Reworking a minibinder against NosL, swap by swap

The target was the bacterial protein NosL.

Target sequence: MNFIKKIRTIAGAIGLAAVLTGTMTPAMAHETKCPYCKLAVTQDTKEQDNEVLLRVGNKRIEYRCVMCAFAQSKTKFKGDLTIVAPTNVKSKKVTITRKGGQWSADPSTVVFVYQKGNHKECQELYRAVADEKTAAAYAKNKGFKEAKFLTLAQMIEISK

Starting binder sequence: QSAAADRRLREMNQYMRENPNGPKSPAYRQKGQELLAKFRAAMTDPLDRRLADAFERELERGAQ

Folding the sequences together gives this model.
Amino acid sequence: MNFIKKIRTIAGAIGLAAVLTGTMTPAMAHETKCPYCKLAVTQDTKEQDNEVLLRVGNKRIEYRCVMCAFAQSKTKFKGDLTIVAPTNVKSKKVTITRKGGQWSADPSTVVFVYQKGNHKECQELYRAVADEKTAAAYAKNKGFKEAKFLTLAQMIEISK
Amino acid sequence: QSAAADRRLREMNQYMRENPNGPKSPAYRQKGQELLAKFRAAMTDPLDRRLADAFERELERGAQ
């Protein structure tokens, strides 16, 4: 009796797990379109080129890169907002805040790596990183020979 | 030529990061203006001018 119940329970659990696995696959990748540059935004990639998330009021908007988020934040939104940008390190993000017209970042040591190139590659070319040492290592790893290491104010200024 | 401008940009921006309360200090703003002048003398393209103007506005904001 116990052996038969164990077998039937295991078989039922296997069947349910297979169904749940199949239904979860289509929902794991969510691709949106950047409202500024119109290029695809792909979430949770292994290259850590995840979306840049803007929050203003009760709105949540996904951008392909920091340049697009800053450009639209300057022209389309006048109030307080936050921007959460991925870094080159998995699970590490930079939080940028505008409050009372004043910009700040956490970590305050943030550097924006800016490399000229095709905007299709913008997620790699325009990268928020935790500090200047990380920026130098990132640029070296990518082979960026002419990268600029920008402050928050500078990155916002050049973003159009 | 652009290597000189990029070196000056990094020096200028590193100074600002190393002095997070700096904009309120007259000595910081004076040093910042010196670094900005060196960067402006080395600039080679329109992007560099915009970066210089942003740095200058940050120094001026600290004087308020």
């Amino acid at each position: 009796m116990n052996f038969i119940k164990k077998i039937r329970t295991i078989a039922g659990a296997i069947g349910l797990a297979a169904v749940l696995t199949g239904t979860m696959t289509p929902a794991m990748a969510h691709e949106t379109k950047c409202p500024y540059c119109k290029l695809a935004v792909t979430q949770d990639t292994k290259e850590q080129d995840n979306e840049v998330l803007l929050r203003v009021g009760n709105k949540r908007i996904e951008y392909r890169c920091v340049m697009c988020a800053f450009a639209q934040s300057k022209t389309k939104f006048k109030g307080d907002l936050t921007i959460v940008a991925p870094t080159n390190v998995k699970s590490k993000k930079v939080t940028i805040t505008r409050k009372g017209g004043q910009w700040s970042a956490d970590p305050s040591t943030v550097v924006f790596v800016y490399q000229k190139g095709n905007h299709k590659e913008c997620q790699e070319l325009y990268r928020a990183v935790a500090d200047e040492k990380t920026a130098a290592a990132y640029a070296k790893n990518k082979g960026f020979k002419e990268a600029k290491f920008l402050t928050l104010a500078q990155m916002i200024e050049i973003s159009k | 030529q652009s290597a000189a401008a990029d070196r000056r940009l990094r020096e200028m921006n590193q100074y600002m990061r190393e002095n997070p309360n700096g904009p309120k200090s007259p000595a910081y703003r004076q040093k910042g203006q010196e670094l900005l002048a060196k960067f402006r003398a080395a600039m080679t393209d329109p992007l560099d001018r915009r970066l210089a103007d942003a740095f200058e506005r940050e120094l001026e904001r600290g004087a308020q």

Every structure and binding outcome described here is a computational prediction, not a measurement.

The first trial, L51E, was predicted to diminish binding sharply. Leu51, on the binder's third helix, had rested against the target's Leu150, Gln154 and Ile158, and with glutamate there the binder could not be placed reliably. Burying a charge against this largely greasy patch was probably too costly. The starting design remained the reference for comparison.

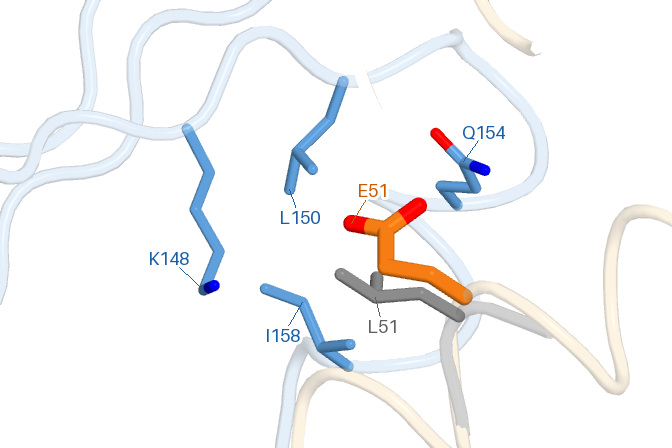
L51E overlaid on the earlier pose, with the old side chain in gray, the new one in orange and the target's Lys148, Leu150, Gln154 and Ile158 in blue. Only one of the repeated predictions is pictured each time, with dashes for its possible hydrogen bonds; only those that persist from model to model count as bonds in the text.

Trial 2 combined D6N and G62A, and the modelled interface improved. Asp6, on the binder's first helix, had formed a salt bridge with the target's Lys148. Asparagine hydrogen-bonded to that lysine and to the backbone of neighboring Glu146 and Ala147, while the binder's Asp45 gained a salt bridge to Lys148. Position 62 made no lasting contact either way, though alanine generally stabilizes a helix better than glycine. Either swap could have helped, and both entered the reference.

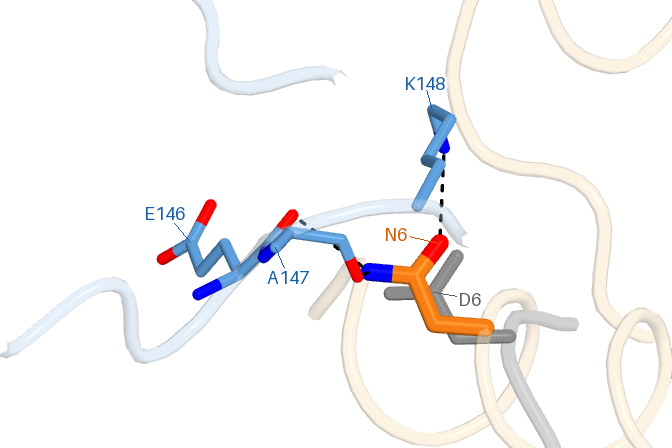
D6N with the target's Glu146, Ala147 and Lys148.

With Q1Y and D48R in trial 3, predicted binding was greatly reduced, and no trustworthy pose emerged. The binder's Gln1 had only grazed the target's Glu146, but Asp48, on the third helix, had paired with the target's Lys148. Turning that attraction into repulsion is the likelier cause, although the swaps were not tested separately.

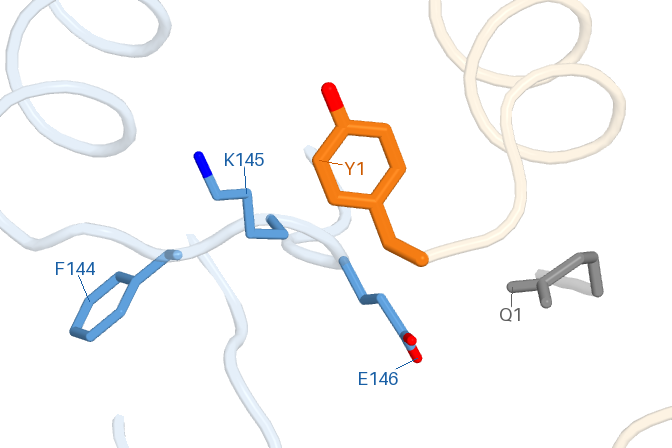
Q1Y overlaid on the earlier pose, near the target's Phe144, Lys145 and Glu146.

Trial 4 introduced N13Y and R50Y, with a strongly negative predicted effect. Asn13, on the first helix, had hydrogen-bonded to the target's Phe149 backbone and Gln154 while touching Thr151. Arg50, on the third, had bonded to the backbone of the target's Glu157 and leaned on Ile158. The two bulky rings may have disrupted both sites, but the pose was too uncertain to tell.

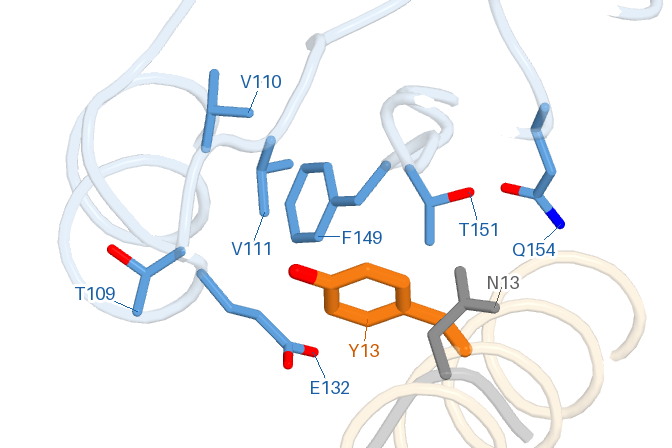
N13Y among the target's Thr109, Val110, Val111, Glu132, Phe149, Thr151 and Gln154.

In trial 5, N13Y was paired with R17I, and the modelled interface deteriorated badly. The tyrosine lay against the target's Val111, Glu132 and Thr151 but made neither of the asparagine's hydrogen bonds. One helical turn away, the binder's Arg17 had formed a salt bridge with Glu132, whereas isoleucine held no contact. The new packing apparently could not pay for the lost polar interactions.

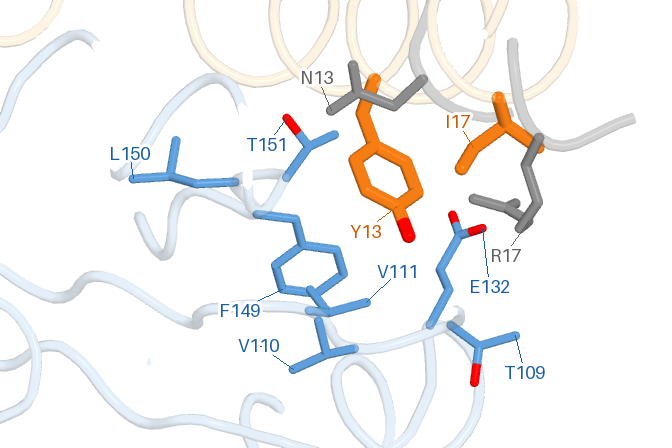
N13Y and R17I with the target's Thr109, Val110, Val111, Glu132, Phe149, Leu150 and Thr151.

Q14R and F55T, in trial 6, were predicted to boost binding. Neither original residue had kept steady contact with the target. Arg14, on the first helix, now formed a salt bridge with the target's Glu132, and Thr55, on the third, hydrogen-bonded to the target's Gln154. Each found a complementary polar partner, so the credit cannot be divided. This design became the reference.

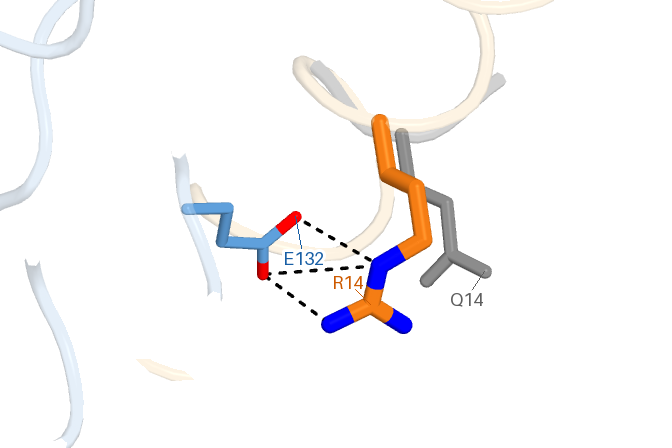
Q14R with the target's Glu132.

Trial 7 tested N13M alone, and predicted binding fell steeply. Methionine still touched the target's Thr151, but the hydrogen bonds to the Phe149 backbone and Gln154 were gone. Like the tyrosine results, this suggests that the site needs a compact amide, able to both donate and accept hydrogen bonds.

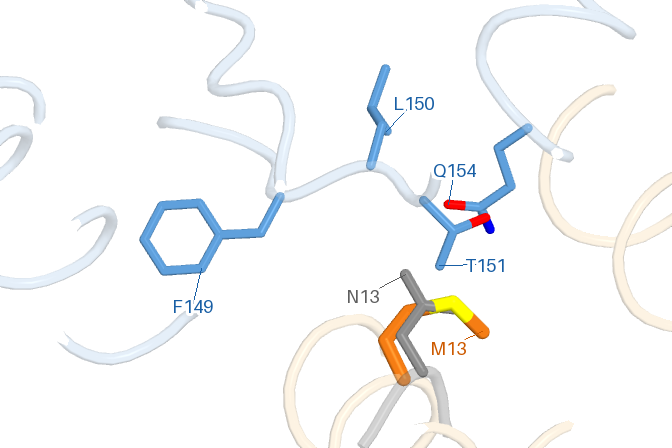
N13M beside the target's Phe149, Leu150, Thr151 and Gln154.

For Q1V and L9K in trial 8, the predicted effect was severely negative, leaving no dependable pose. The binder's Gln1 had no stable contact to lose, while Leu9, on the first helix, had lain against the target's Lys148. Setting one lysine beside another plausibly caused repulsion, though a contribution from the valine cannot be excluded.

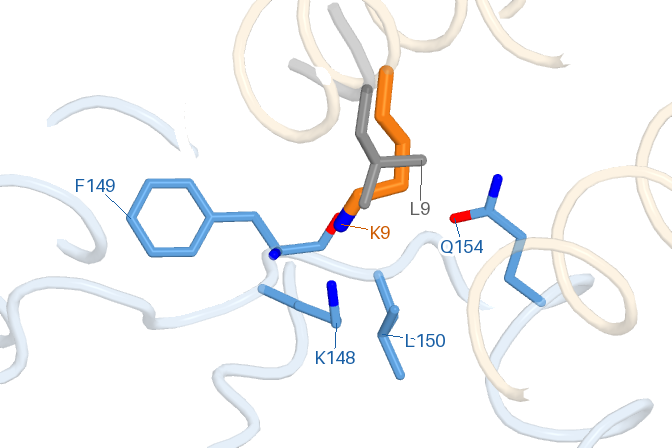
L9K near the target's Lys148, Phe149, Leu150 and Gln154.

Trial 9 made R17D and D45Y, and predicted binding was reduced. Asp17 gave up the arginine's salt bridge to the target's Glu132 and merely brushed Thr151. In a binder loop, Tyr45 rested against the target's Lys148, where the aspartate had supplied an opposite charge. Losing two ion pairs probably outweighed the added packing.

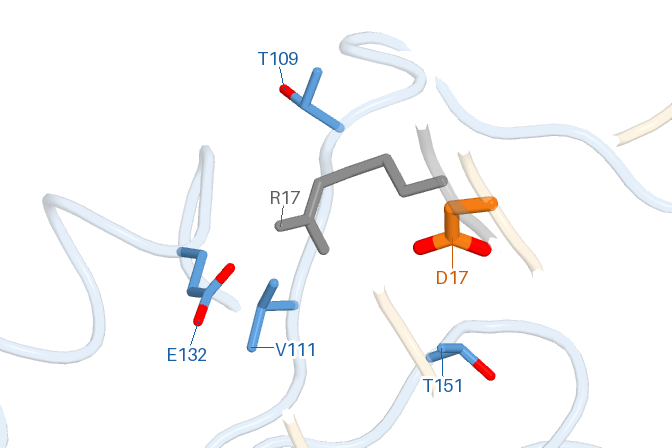
R17D with the target's Thr109, Val111, Glu132 and Thr151.

The modelled interface deteriorated sharply with R17K and L51Q in trial 10. Despite its positive charge, Lys17 did not retain the bridge to the target's Glu132, and only skimmed Ser108, Thr109 and Val110. Gln51 touched the target's Leu150 and Gln154 as leucine had, but brought a polar amide to a greasy spot. Either change could explain the decline.

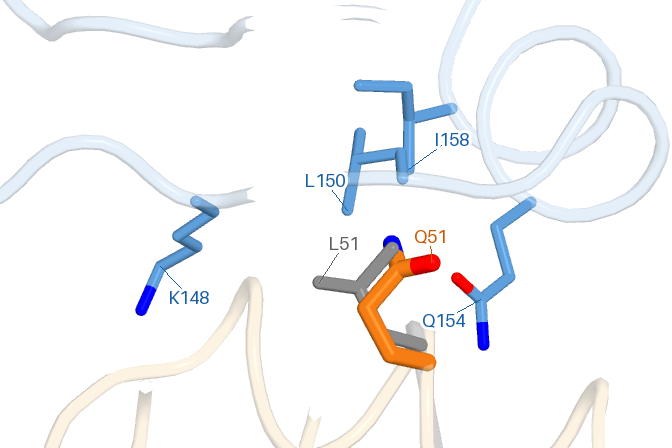
L51Q with the target's Lys148, Leu150, Gln154 and Ile158.

Trial 11, L51I, left predicted binding essentially unchanged. Isoleucine kept the contacts with the target's Leu150 and Gln154, although the binder's Leu9 slipped off Lys148. Hydrophobic character seemed to matter more here than exact shape. The reference kept its leucine.

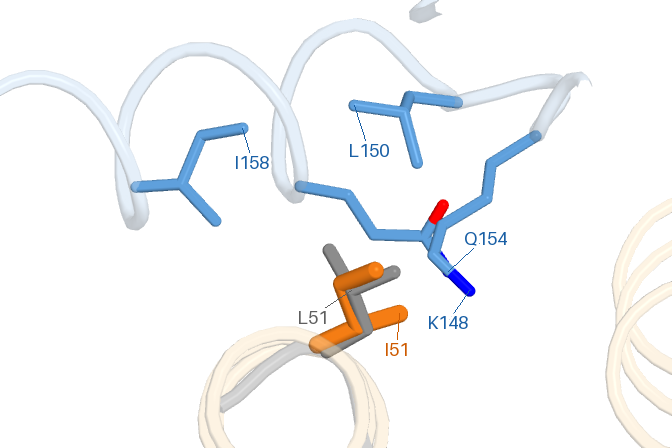
L51I with the target's Lys148, Leu150, Gln154 and Ile158.

In trial 12, the predicted effect of R14Q and L51F was about neutral. Gln14 lost the salt bridge to the target's Glu132, while the larger Phe51 reached the target's Lys148 and Ile158 as well as Leu150 and Gln154. The binder's Leu47, in turn, lost touch with Lys148 and Ile158. Gains and losses may have cancelled, and neither swap was kept.

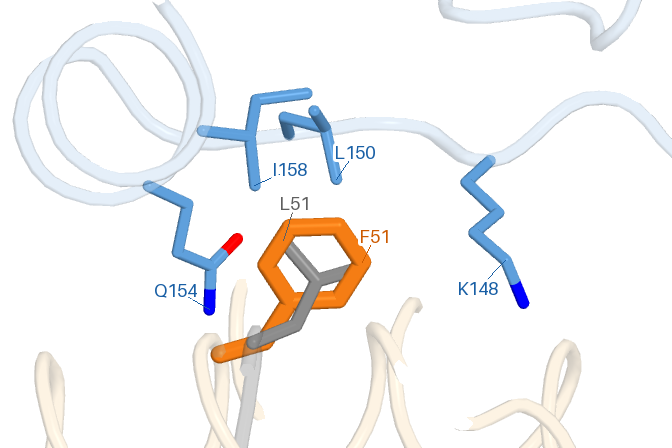
L51F with the target's Lys148, Leu150, Gln154 and Ile158.

N6A, in trial 13, was predicted to diminish binding greatly. Alanine could not make the asparagine's hydrogen bonds to the target's Glu146, Ala147 and Lys148. Farther along the binder's helix, Leu9 left Lys148 and Asn13 lost both its hydrogen bonds, suggesting that Asn6 had helped hold this helix in place.

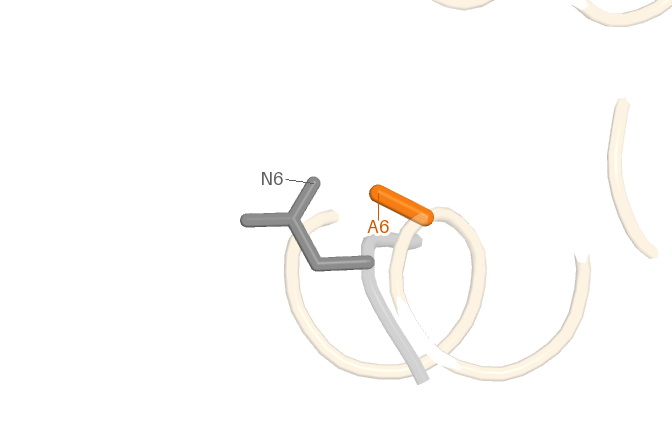
N6A with the old binder overlaid on the new pose and no target residue near enough to draw.

Trial 14 made L9E, and the modelled interface improved. Glutamate lay against the target's Lys148 as leucine had, and its negative charge probably suited that neighbor, although no salt bridge appeared. The helix also rearranged its contacts. The binder's Asn6 lost its hydrogen bonds, but Arg10 bonded to the target's Ala147 backbone, and Arg17 reached the Phe149 backbone and Val111. Glu9 joined the reference.

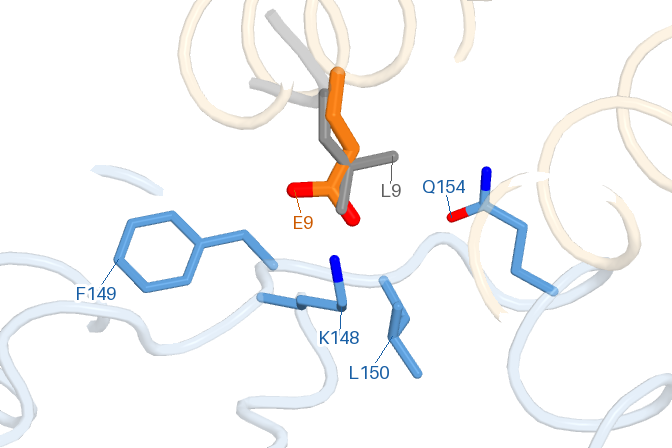
L9E near the target's Lys148, Phe149, Leu150 and Gln154.

Predicted binding was drastically reduced by A54P in trial 15. The binder's Ala54 had sat against the target's Gln154 and Glu157, and the proline variant had no convincing pose. Proline lacks the backbone hydrogen that a helix relies on, so it likely distorted the third helix where it met the target.

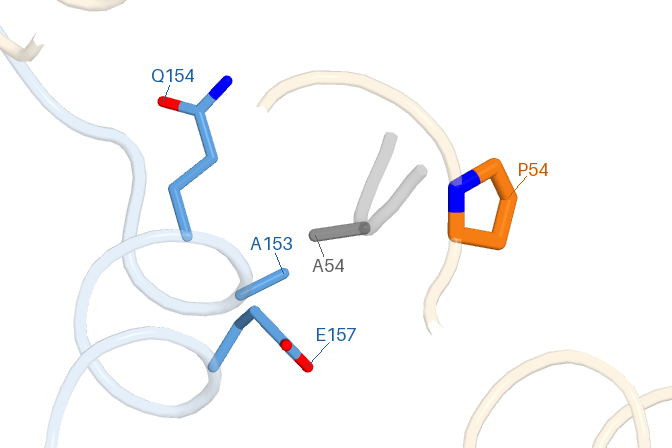
A54P overlaid on the earlier pose, beside the target's Ala153, Gln154 and Glu157.

The predicted effect of P20Q in trial 16 was positive. Pro20, in the loop after the binder's first helix, had made no lasting contact, and glutamine only grazed the target's Ser108. So faint a contact does not explain the gain, though a more flexible loop might have helped. The swap was carried forward.

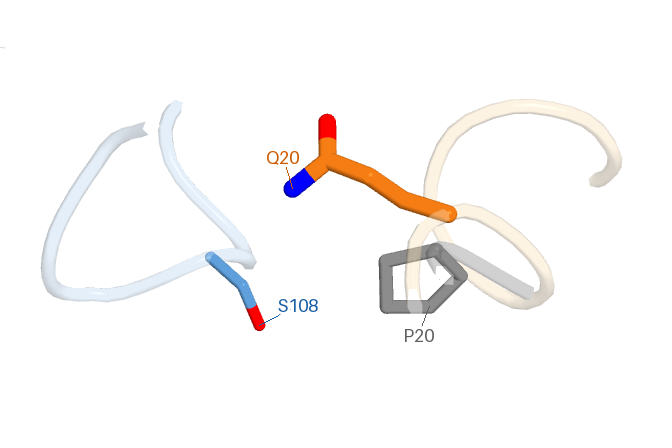
P20Q with the target's Ser108.

Trial 17 combined N13M and R50L, and the modelled interface deteriorated so far that no pose was credible. The methionine had already been damaging alone. Leucine also removed the arginine that had formed a salt bridge and a backbone hydrogen bond with the target's Glu157, but its share of the harm is unknown.

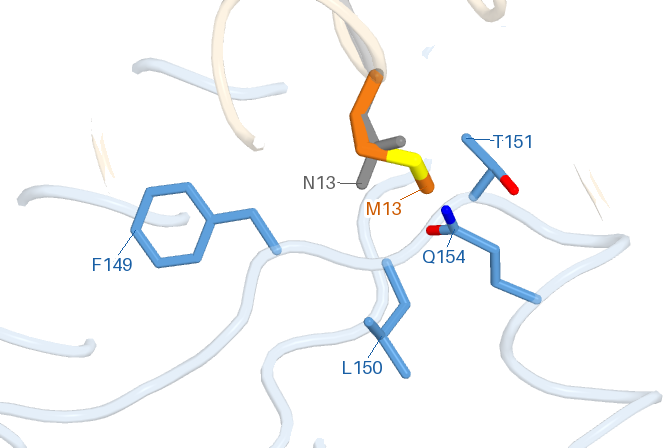
N13M overlaid on the earlier pose, with the target's Phe149, Leu150, Thr151 and Gln154.

In trial 18, R50M and L51F were predicted to diminish binding markedly. Met50 still touched the target's Ile158 and removed a positive charge near its Lys160, but lost both bonds to Glu157. Phe51 again spread onto the target's Lys148 and Ile158, while the binder's Leu47 lost Ile158. Since phenylalanine had been tolerated in trial 12, albeit in a different background, the missing arginine is the stronger suspect.

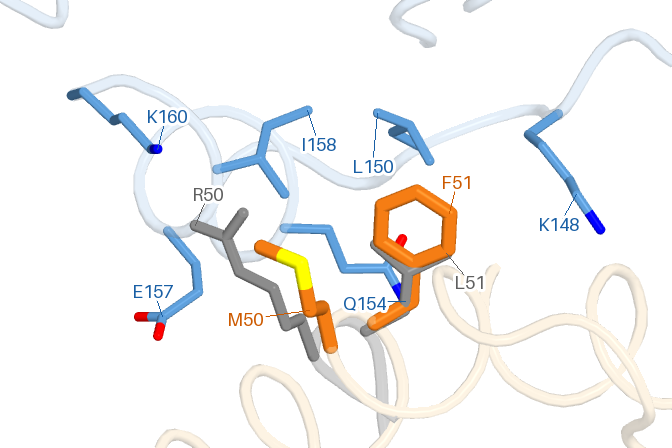
R50M and L51F with the target's Lys148, Leu150, Gln154, Glu157, Ile158 and Lys160.

The best design overall was the one from trial 16, carrying D6N, L9E, Q14R, P20Q, F55T and G62A. Its predicted binding was greatly improved over the start, and its interface was modelled with confidence.

Final binder sequence: QSAAANRREREMNRYMRENQNGPKSPAYRQKGQELLAKFRAAMTDPLDRRLADATERELERAAQ

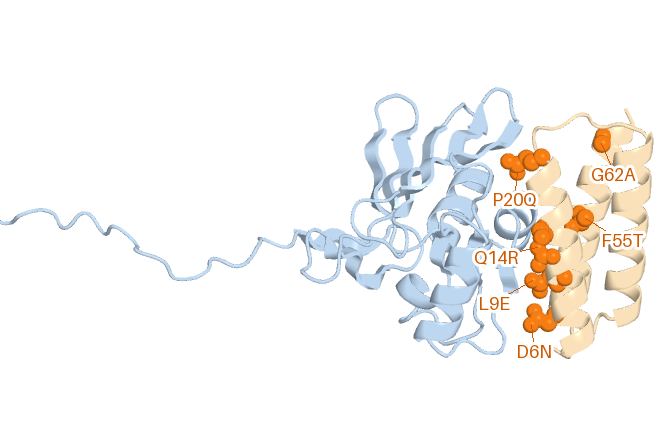
The final complex, with the target in pale blue, the binder in pale orange and the side chains that differ from the start as orange spheres.

For this face of NosL, the predictions favor two helices carrying a small hydrophobic patch amid well-matched polar groups. On the binder's first helix, they favor asparagine at 13 to bond with the target's Phe149 backbone and Gln154, and arginines at 10, 14 and 17, which in the final model engaged the Ala147 backbone, Glu132 and the Leu150 backbone, respectively. Asparagine at 6 was preferred to alanine, though its contacts faded once Glu9 arrived. Around the target's Lys148, the models favor acidic residues at binder positions 9, 45 and 48.

On the third helix, they favor hydrophobic side chains at 47 and 51 to cover the target's Tyr114, Leu150 and Ile158, along with alanine at 54, threonine at 55 for Gln154, and arginines at 50 and 57 for Glu157. They argue against positive charge facing Lys148, polar or charged residues at 51, proline at 54, and trading the polar bonds of positions 13, 17 or 50 for greasy bulk.